Reshaping a nanobody against a Methylopila DUF3168 protein

The target is a DUF3168 domain-containing protein from an unclassified Methylopila, possibly a single domain of it: MSAELALQRHVVAALRSAPGVTSLVPATNIADEHGRPERFPAIRLGESASFPADLDESFHDLVSFDVVVWSASAGTGEAKTIAAAIRAALPVGIWRVPGLRHCRAKIAGQHVTRDAAKDTVRAVVAFDVVAQS

The starting binder is a nanobody (VHH): QVQLVESGGGLVQAGGSLRLSCAASGFTLSEKTPRWYRQAPGKEREWVAAIMSLSGRTYYADSVKGRFTISRDNAKNTVYLQMNSLKPEDTAVYYCNVKPGGSSDSGSYYWGQGTQVTVSA

Backbone model:
């Protein structure tokens, strides 16, 4: 199983089981699906990518992925609140991910975008994870 | 029909610069994570650079950090690789690619035909 798939499964499971997240977004609306959701608010995973991180004593991958909040609220407050809950459920530091030996995660950034044409707000929480498989 | 077309390759002396382009058609590049790869004669294809679809964050192989810059122009549906301080070791065919699926680990990548970069001593 690739580091990307292992991390994807871990992230979805962690968010679906975190009360701070599920009180804001039903677990059934947290998924690894592309595109605009049918129901709001929603959490989706964006595209991931992996790169070689180190060739010395052990092989590591740098896995970059985005967690996307979709909100139909008039302002950005709902999206920002959900993004904060995501960050609390996926804290910086060591992650215990089934199928991987060692994972260290950090927040690579966060931004919020408004799509005025579709009356939606997206918040993107970007993660970098150095993983040893 | 998905298509990627690389251009901008050529012959350049060491220390020189080139800018490669990868024009996408049949899909919206801003929703994908385009990547540059290169393959030198007798070597395996190696990753060079990437730009993330939503966050816009850039990543580089250690061998090119500080010399190469990936960027994109969403209005032109195009990704670029600015290559400065070129070395003979940068000689290769350069390819851009995208992964067509979402966060799925499976699926075929779309590749361009490649553009030759030759750096003379």
């Amino acid at each position: 199983m690739s580091a990307e798939l292992a991390l994807q499964r871990h992230v979805v499971a962690a968010l679906r089981s975190a009360p701070g997240v599920t009180s804001l977004v039903p677990a059934t609306n947290i998924a690894d699906e592309h595109g605009r959701p049918e129901r709001f608010p929603a959490i989706r995973l964006g595209e991931s990518a992996s790169f070689p991180a180190d060739l010395d004593e052990s092989f590591h991958d740098l896995v970059s992925f985005d967690v996307v909040v979709w909100s139909a609220s008039a302002g950005t407050g709902e999206a920002k609140t959900i993004a904060a809950a995501i960050r609390a459920a996926l804290p910086v530091g060591i992650w215990r991910v089934p199928g991987l030996r060692h994972c260290r995660a950090k927040i690579a950034g966060q931004h919020v975008t408004r799509d005025a044409a579709k009356d939606t707000v997206r918040a993107v929480v970007a993660f970098d994870v150095v993983a040893q498989s | 029909q998905v298509q990627l077309v690389e251009s901008g390759g050529g012959l350049v002396q060491a220390g020189g610069s080139l800018r490669l382009s990868c024009a996408a058609s049949g899909f919206t590049l801003s929703e994908k994570t385009p990547r540059w790869y290169r393959q030198a004669p007798g070597k395996e294809r190696e990753w060079v650079a990437a730009i993330m679809s939503l966050s816009g964050r850039t990543y580089y192989a250690d061998s090119v950090k500080g010399r190469f810059t990936i960027s994109r122009d969403n209005a032109k549906n195009t990704v670029y690789l600015q290559m400065n301080s070129l070395k003979p070791e940068d000689t290769a065919v350069y390819y851009c690619n995208v992964k067509p699926g979402g966060s799925s680990d499976s699926g075929s990548y779309y590749w361009g035909q490649g553009t030759q970069v030759t750096v003379s001593a």

The site is mostly a surface of strands, where the target's hydrophobic F51, L62, V68 and V124 lie among its polar S64, D66, H111 and D128. Loops contribute H34, G46 and E47, and a helix supplies E4. At the start, the binder's CDR2 covers the strands, its framework W47 rests against the target's F51 and P52, and its CDR1 reaches the target's E47. Residues are numbered sequentially along each chain, without an antibody numbering scheme.

Every structure and binding outcome here comes from computation, with no experimental measurement behind it. Each mutant is built on the baseline, the best design up to that point, and compared with it.

1. T to N at position 33, together with G to L at position 102, is predicted to weaken binding. In the baseline, the binder's T33 in CDR1 lies against the target's E47 and makes both backbone and side-chain hydrogen bonds with it, while G102 in CDR3 just grazes the target's H34. The mutant cannot be placed confidently on the target, so its contacts are unknown. Asparagine lacks threonine's branched shape, and leucine adds bulk where glycine allows a flexible turn. Either could be responsible, and neither is kept.

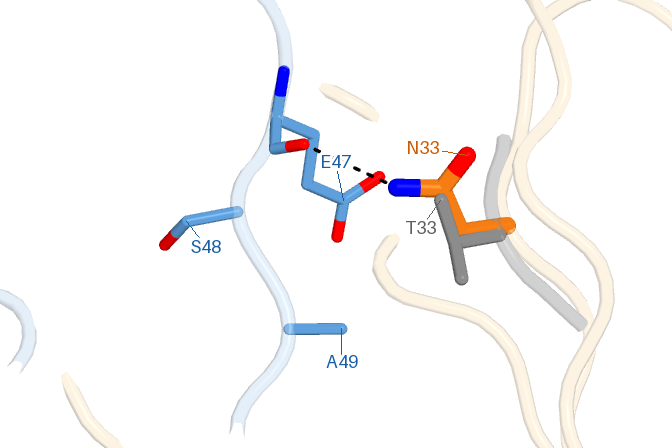
T to N at binder position 33 beside target E47, S48 and A49, with the old side chain in gray, the new one in orange and target residues in blue. Here and below, any dashes link polar atoms that lie close in one sampled model; the text counts only contacts that most of the models share.

2. Replacing K with R at position 32 leaves predicted binding about the same. The binder's K32 only brushes the target's E47, and arginine brushes both E47 and H34. The positive charge is preserved, but neither side chain forms a salt bridge with the glutamate, which may explain the indifference. K32 stays.

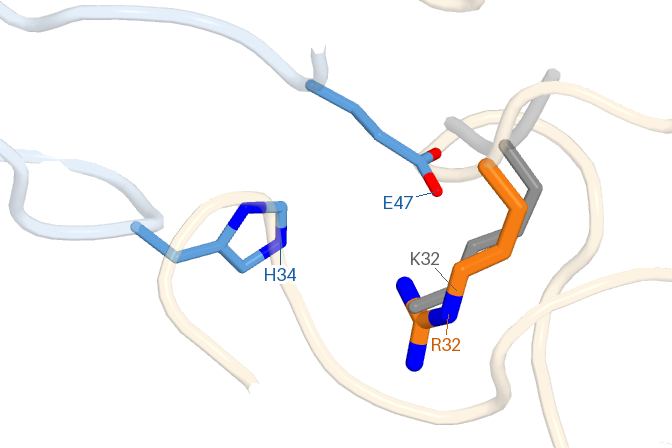
K to R at binder position 32, with target H34 and E47.

3. This mutant combines S to H at position 53 with R to W at position 57, and it is predicted to weaken binding greatly. Both positions are in CDR2. The binder's S53 has only a glancing contact with the target's E47, whereas R57 lies against the target's A108, hydrogen bonds to its backbone and forms a salt bridge with D128. No reliable binding arrangement emerges for the mutant. Tryptophan cannot supply that charge, and histidine may crowd a spot that suits serine, but the two effects cannot be separated. Both replacements are dropped.

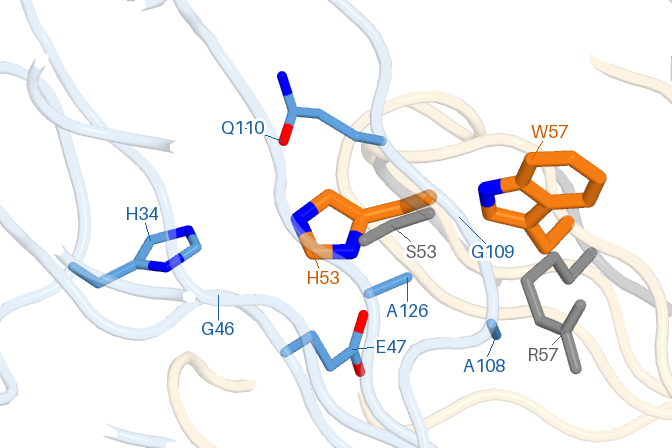
S to H at binder position 53 and R to W at position 57, with target residues including H34, E47, A108 and Q110.

4. With G to A at position 101, predicted binding is essentially unchanged. Neither residue makes a lasting contact with the target from this CDR3 position. The loop seems to accommodate the extra methyl group without gaining anything from it, and the baseline keeps G101.

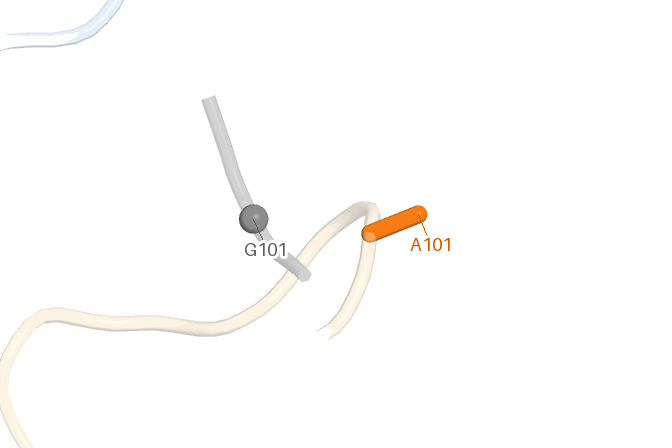
G to A at binder position 101, with no target residue near enough to draw.

5. S to G at position 103 also makes little difference to predicted binding. The binder's S103 has no persistent partner, while glycine makes a backbone hydrogen bond to the target's H34. A more flexible loop may reach the histidine more easily yet cost more to hold in place. The new bond brings no clear advantage, so S103 remains.

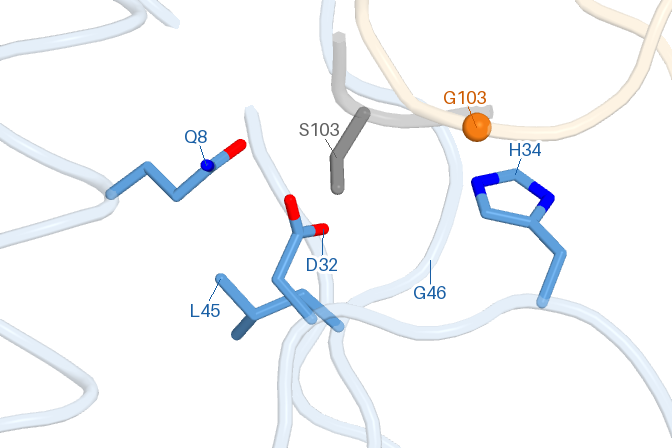
S to G at binder position 103, with target Q8, D32, H34, L45 and G46.

6. Pairing R to G at position 57 with Y to F at position 59 is predicted to weaken binding sharply. The binder's Y59 sets its ring against the target's F51, L62, S64 and D128, and hydrogen bonds to S64 and D128. Phenylalanine keeps the ring but loses the hydroxyl, and glycine removes the whole arginine side chain that reaches the target's A108 and D128. The mutant's position on the target is uncertain. Stripping both polar partners from D128 is a plausible cause, though the share of each replacement is unknown. The baseline stands.

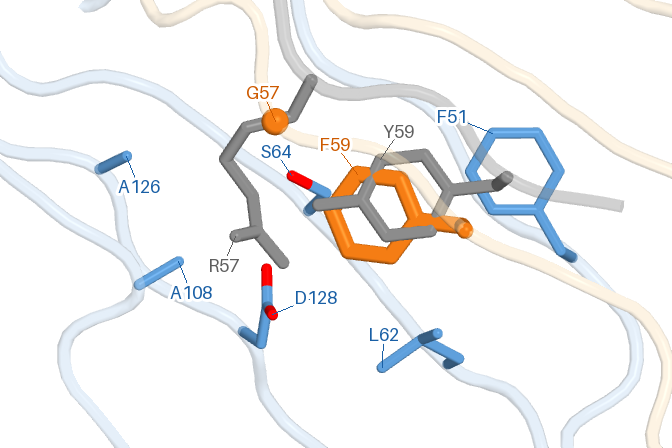
R to G at binder position 57 and Y to F at position 59, with target residues including F51, S64, A108 and D128.

7. L to S at position 54 and S to N at position 55 are together predicted to weaken binding. The binder's L54 nestles against the target's V68 and V124 and makes a backbone hydrogen bond to H111. Its neighbor S55 only skims the target's D66, H111 and A126. The model finds no dependable placement for the mutant. A small, polar serine would cover the valines poorly, although the larger asparagine next door could also contribute. Neither replacement is carried forward.

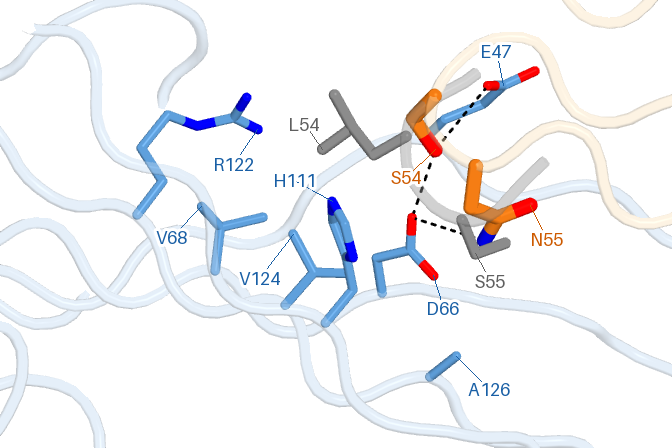
L to S at binder position 54 and S to N at position 55, with target residues including D66, V68, H111 and V124.

8. On its own, S to T at position 55 has no appreciable effect on predicted binding. The binder's faint contacts shift from the target's D66, H111 and A126 to D66, V124 and A126. Threonine retains the hydroxyl, and its methyl group apparently fits without finding much to grip. The baseline keeps serine.

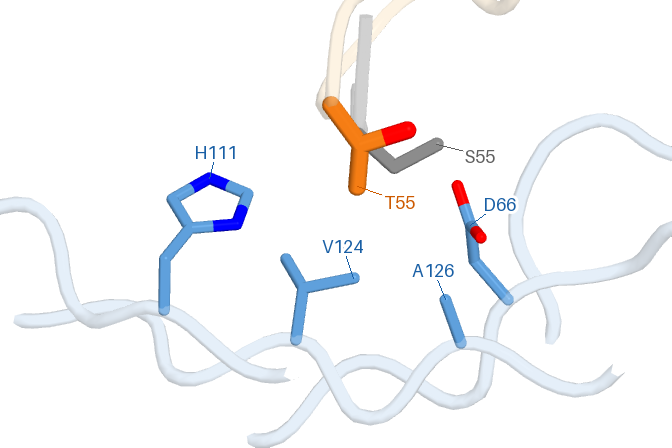
S to T at binder position 55, with target D66, H111, V124 and A126.

9. Predicted binding holds roughly steady with K to R at position 99. The binder's K99, in CDR3, makes only slight contact with the target's E4 and E47, while arginine forms a salt bridge with E4. Elsewhere, the binder's T33 loses its close fit against E47. The gain and the loss may offset each other, and K99 is retained.

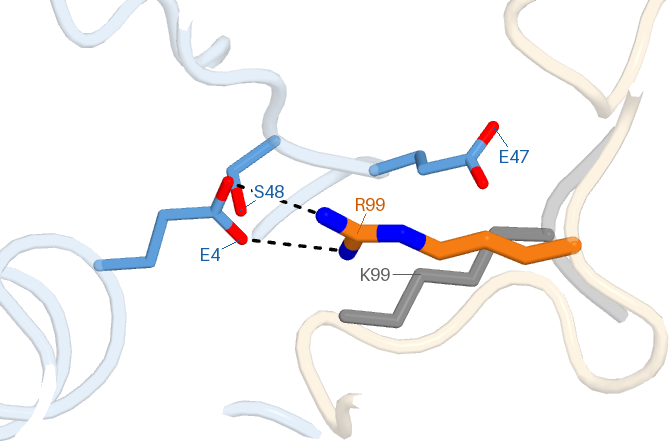
K to R at binder position 99, with target E4, E47 and S48.

10. T to V at position 33 is predicted to strengthen binding. Valine has nearly the shape of threonine, with a methyl in place of the hydroxyl. It keeps the backbone hydrogen bond and the snug contact with the target's E47, giving up only the side-chain hydrogen bond. One reading is that this spot rewards a compact, branched residue against the nonpolar stem of the glutamate, and that the hydroxyl does not repay the cost of leaving water. That would also fit the earlier mutant containing asparagine. The V33 design becomes the baseline.

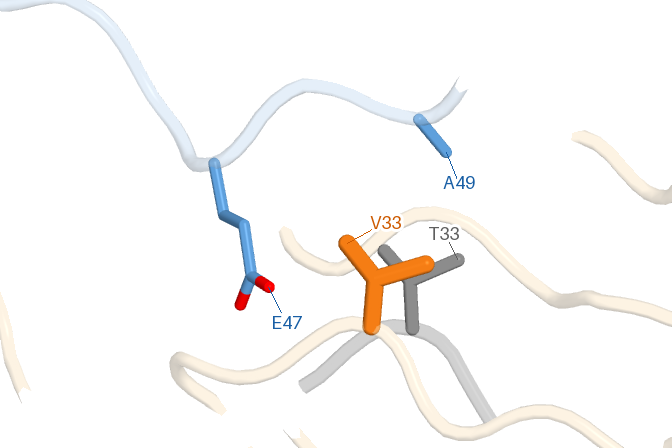
T to V at binder position 33, with target E47 and A49.

11. S to I at position 104 leaves predicted binding near that of the new baseline. The binder's S104 grazes the target's Q8, and isoleucine makes no sustained contact at all. A hydrophobic side chain presumably has little to offer without a surface to bury itself against. S104 stays.

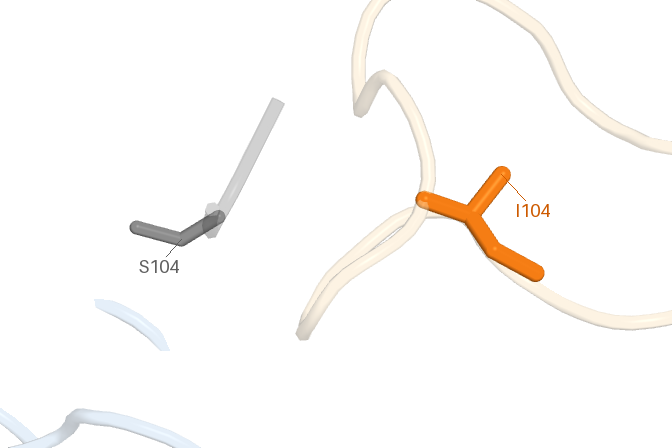
S to I at binder position 104, with the old binder laid onto the new pose and no target residue close enough to draw.

12. A mutant carrying R to S at position 35 and R to M at position 57 is predicted to weaken binding. The binder's R35 lightly touches the target's E47, S48 and A49, and serine loses these contacts. M57 still lies against the target's A108 but cannot make arginine's salt bridge with D128. Nearby, the binder's V33 loses its backbone hydrogen bond to E47 and M52 loses contact with A49, while L54 regains a backbone hydrogen bond to H111 that the current baseline lacks. Removing two positive charges from a binder facing an acidic site is a likely liability, though neither replacement is tested alone. Both arginines are kept.

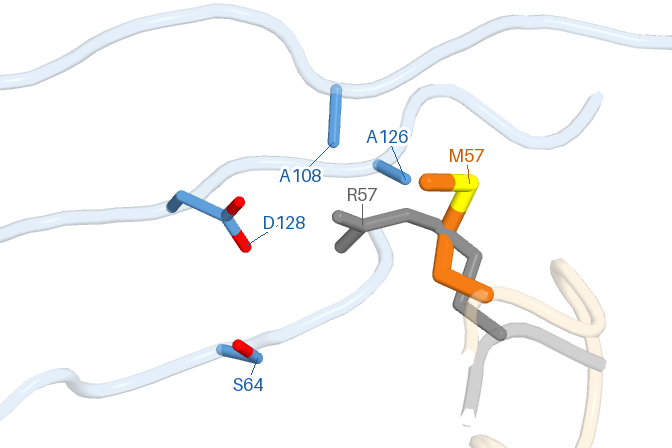
R to M at binder position 57, with target S64, A108, A126 and D128.

13. L to Y at position 54, along with S to A at position 104, is predicted to strengthen binding greatly. In the baseline, the binder's L54 contacts the target's D66, V68 and V124. Tyrosine keeps these, extends to G46 and adds a backbone hydrogen bond to D66, while A104 has no steady partner. The broad ring probably covers this partly hydrophobic patch more fully than leucine does. The contacts thus point toward Y54, but no mutant separates it from A104. The gain comes even though the binder's M52 loses contact with the target's S48 and R57 loses its salt bridge with D128, so that bridge appears dispensable here. Both replacements join V33 in the baseline.

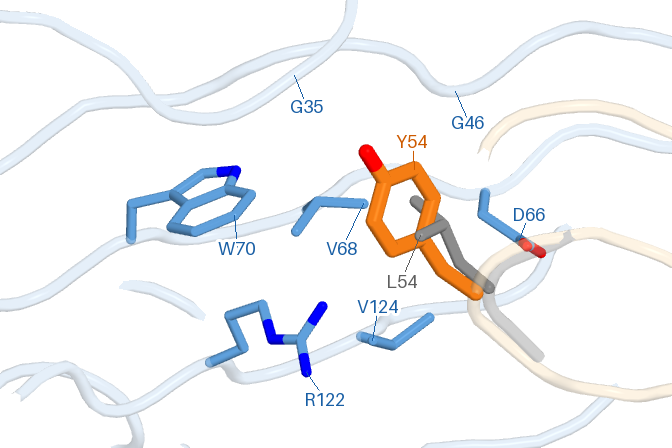
L to Y at binder position 54, with target residues including G46, D66, V68, W70 and V124.

14. Changing K to G at position 99 is predicted to weaken binding. In the current baseline, the binder's K99 forms a salt bridge with the target's E4 and lies along E47. Glycine retains only a trace of the E47 contact, and the binder's M52 regains contact with S48 without making up the difference. Since arginine was tolerated here in an earlier baseline, the position seems to favor a long, positive side chain near these glutamates. K99 stays.

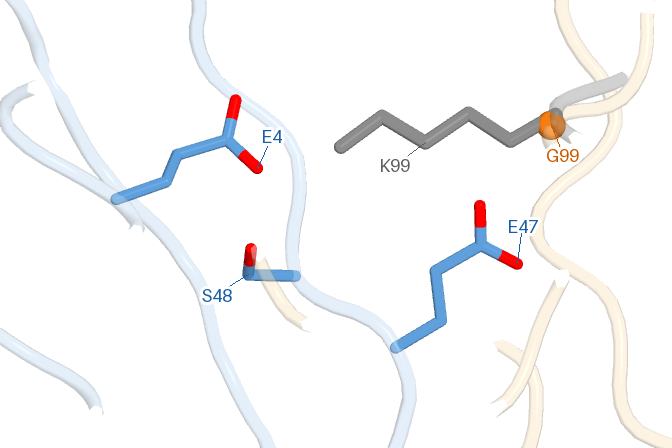
K to G at binder position 99, with target E4, E47 and S48.

15. V to K at position 33 plus Y to I at position 54 is predicted to weaken binding by a wide margin. The baseline holds the target's E47 through V33 and covers G46, D66, V68 and V124 with Y54, whereas the mutant yields no trustworthy model of the complex. Lysine might seem a natural partner for E47, but it may be too long for a spot that suits valine. Isoleucine remains hydrophobic yet lacks tyrosine's reach and flat face. Either or both could explain the loss, and both are discarded.

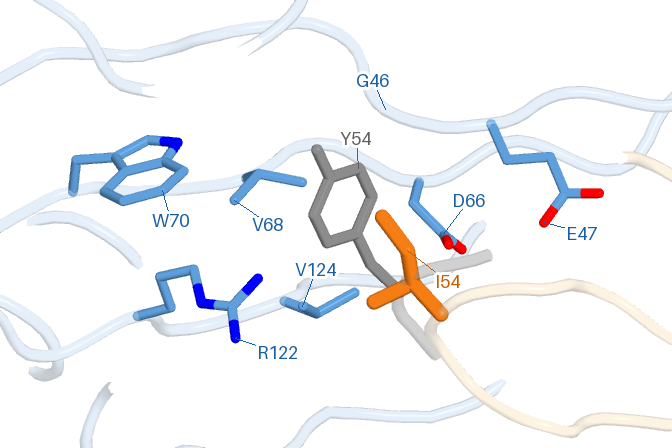
Y to I at binder position 54, with target residues including G46, D66, V68 and V124.

16. For M to L at position 52 with Y to T at position 54, the prediction is much weaker binding. The binder's M52 fits against the target's A49 and S64, close to the patch covered by Y54. How the mutant would sit on the target is unresolved. Branched leucine may fit less easily than flexible methionine, and threonine is probably too small to span the tyrosine's patch. Their separate effects are unknown, and the baseline is unchanged.

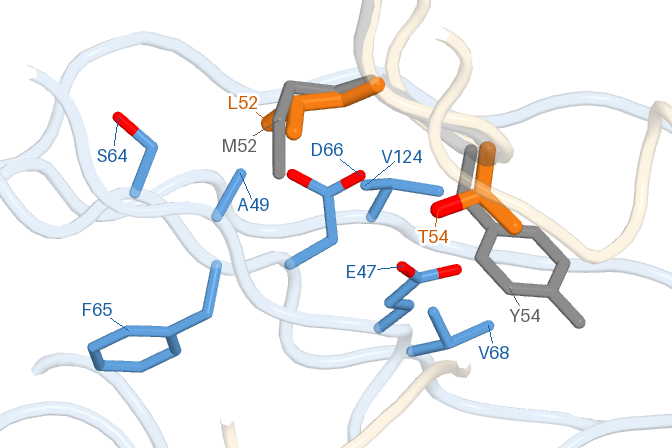
M to L at binder position 52 and Y to T at position 54, with the mutant laid onto the earlier design's pose near target residues including A49, S64, D66 and V68.

The best design overall is mutant 13, which carries T to V at position 33, L to Y at position 54 and S to A at position 104. It has a confidently modelled interface and is predicted to bind far more strongly than the starting nanobody.

Its sequence is: QVQLVESGGGLVQAGGSLRLSCAASGFTLSEKVPRWYRQAPGKEREWVAAIMSYSGRTYYADSVKGRFTISRDNAKNTVYLQMNSLKPEDTAVYYCNVKPGGSADSGSYYWGQGTQVTVSA

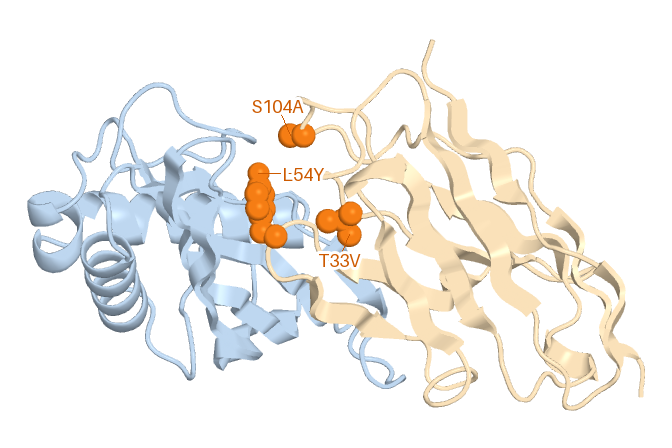
The whole final complex, with the target in pale blue, the binder in pale orange and the side chains that differ from the start as orange spheres.

Against this target, the predictions favor a binder whose CDR2 covers the strands with broad side chains that also make polar contacts. The leading design places Y54 over the target's G46, D66, V68 and V124, with S55 hydrogen bonding to D66. Its Y59 rests against the target's F51 and L62 and hydrogen bonds to S64 and D128, while R57 holds A108 and its backbone. The binder's M52 meets the target's A49 and S64, and its A50 and W47 complete the hydrophobic cover around F51, though those last two are never varied.

Around the target's E47 and E4, the predictions favor a compact, nonpolar valine at binder position 33 and a long, positive side chain at position 99. The binder's R35 adds a salt bridge to E47 and a hydrogen bond to the backbone of S48 in the final model. The binder's D62 sits near the like-charged D54 of the target, a possible repulsion that remains untested.

The predictions argue against shortening position 99 to glycine. They also disfavor every mutant that puts serine, threonine or isoleucine at position 54, or removes the arginine at position 57, although each of those carries a second replacement. Single replacements at binder positions 32, 101, 103 and 104, where contact is light or absent, bring little predicted change.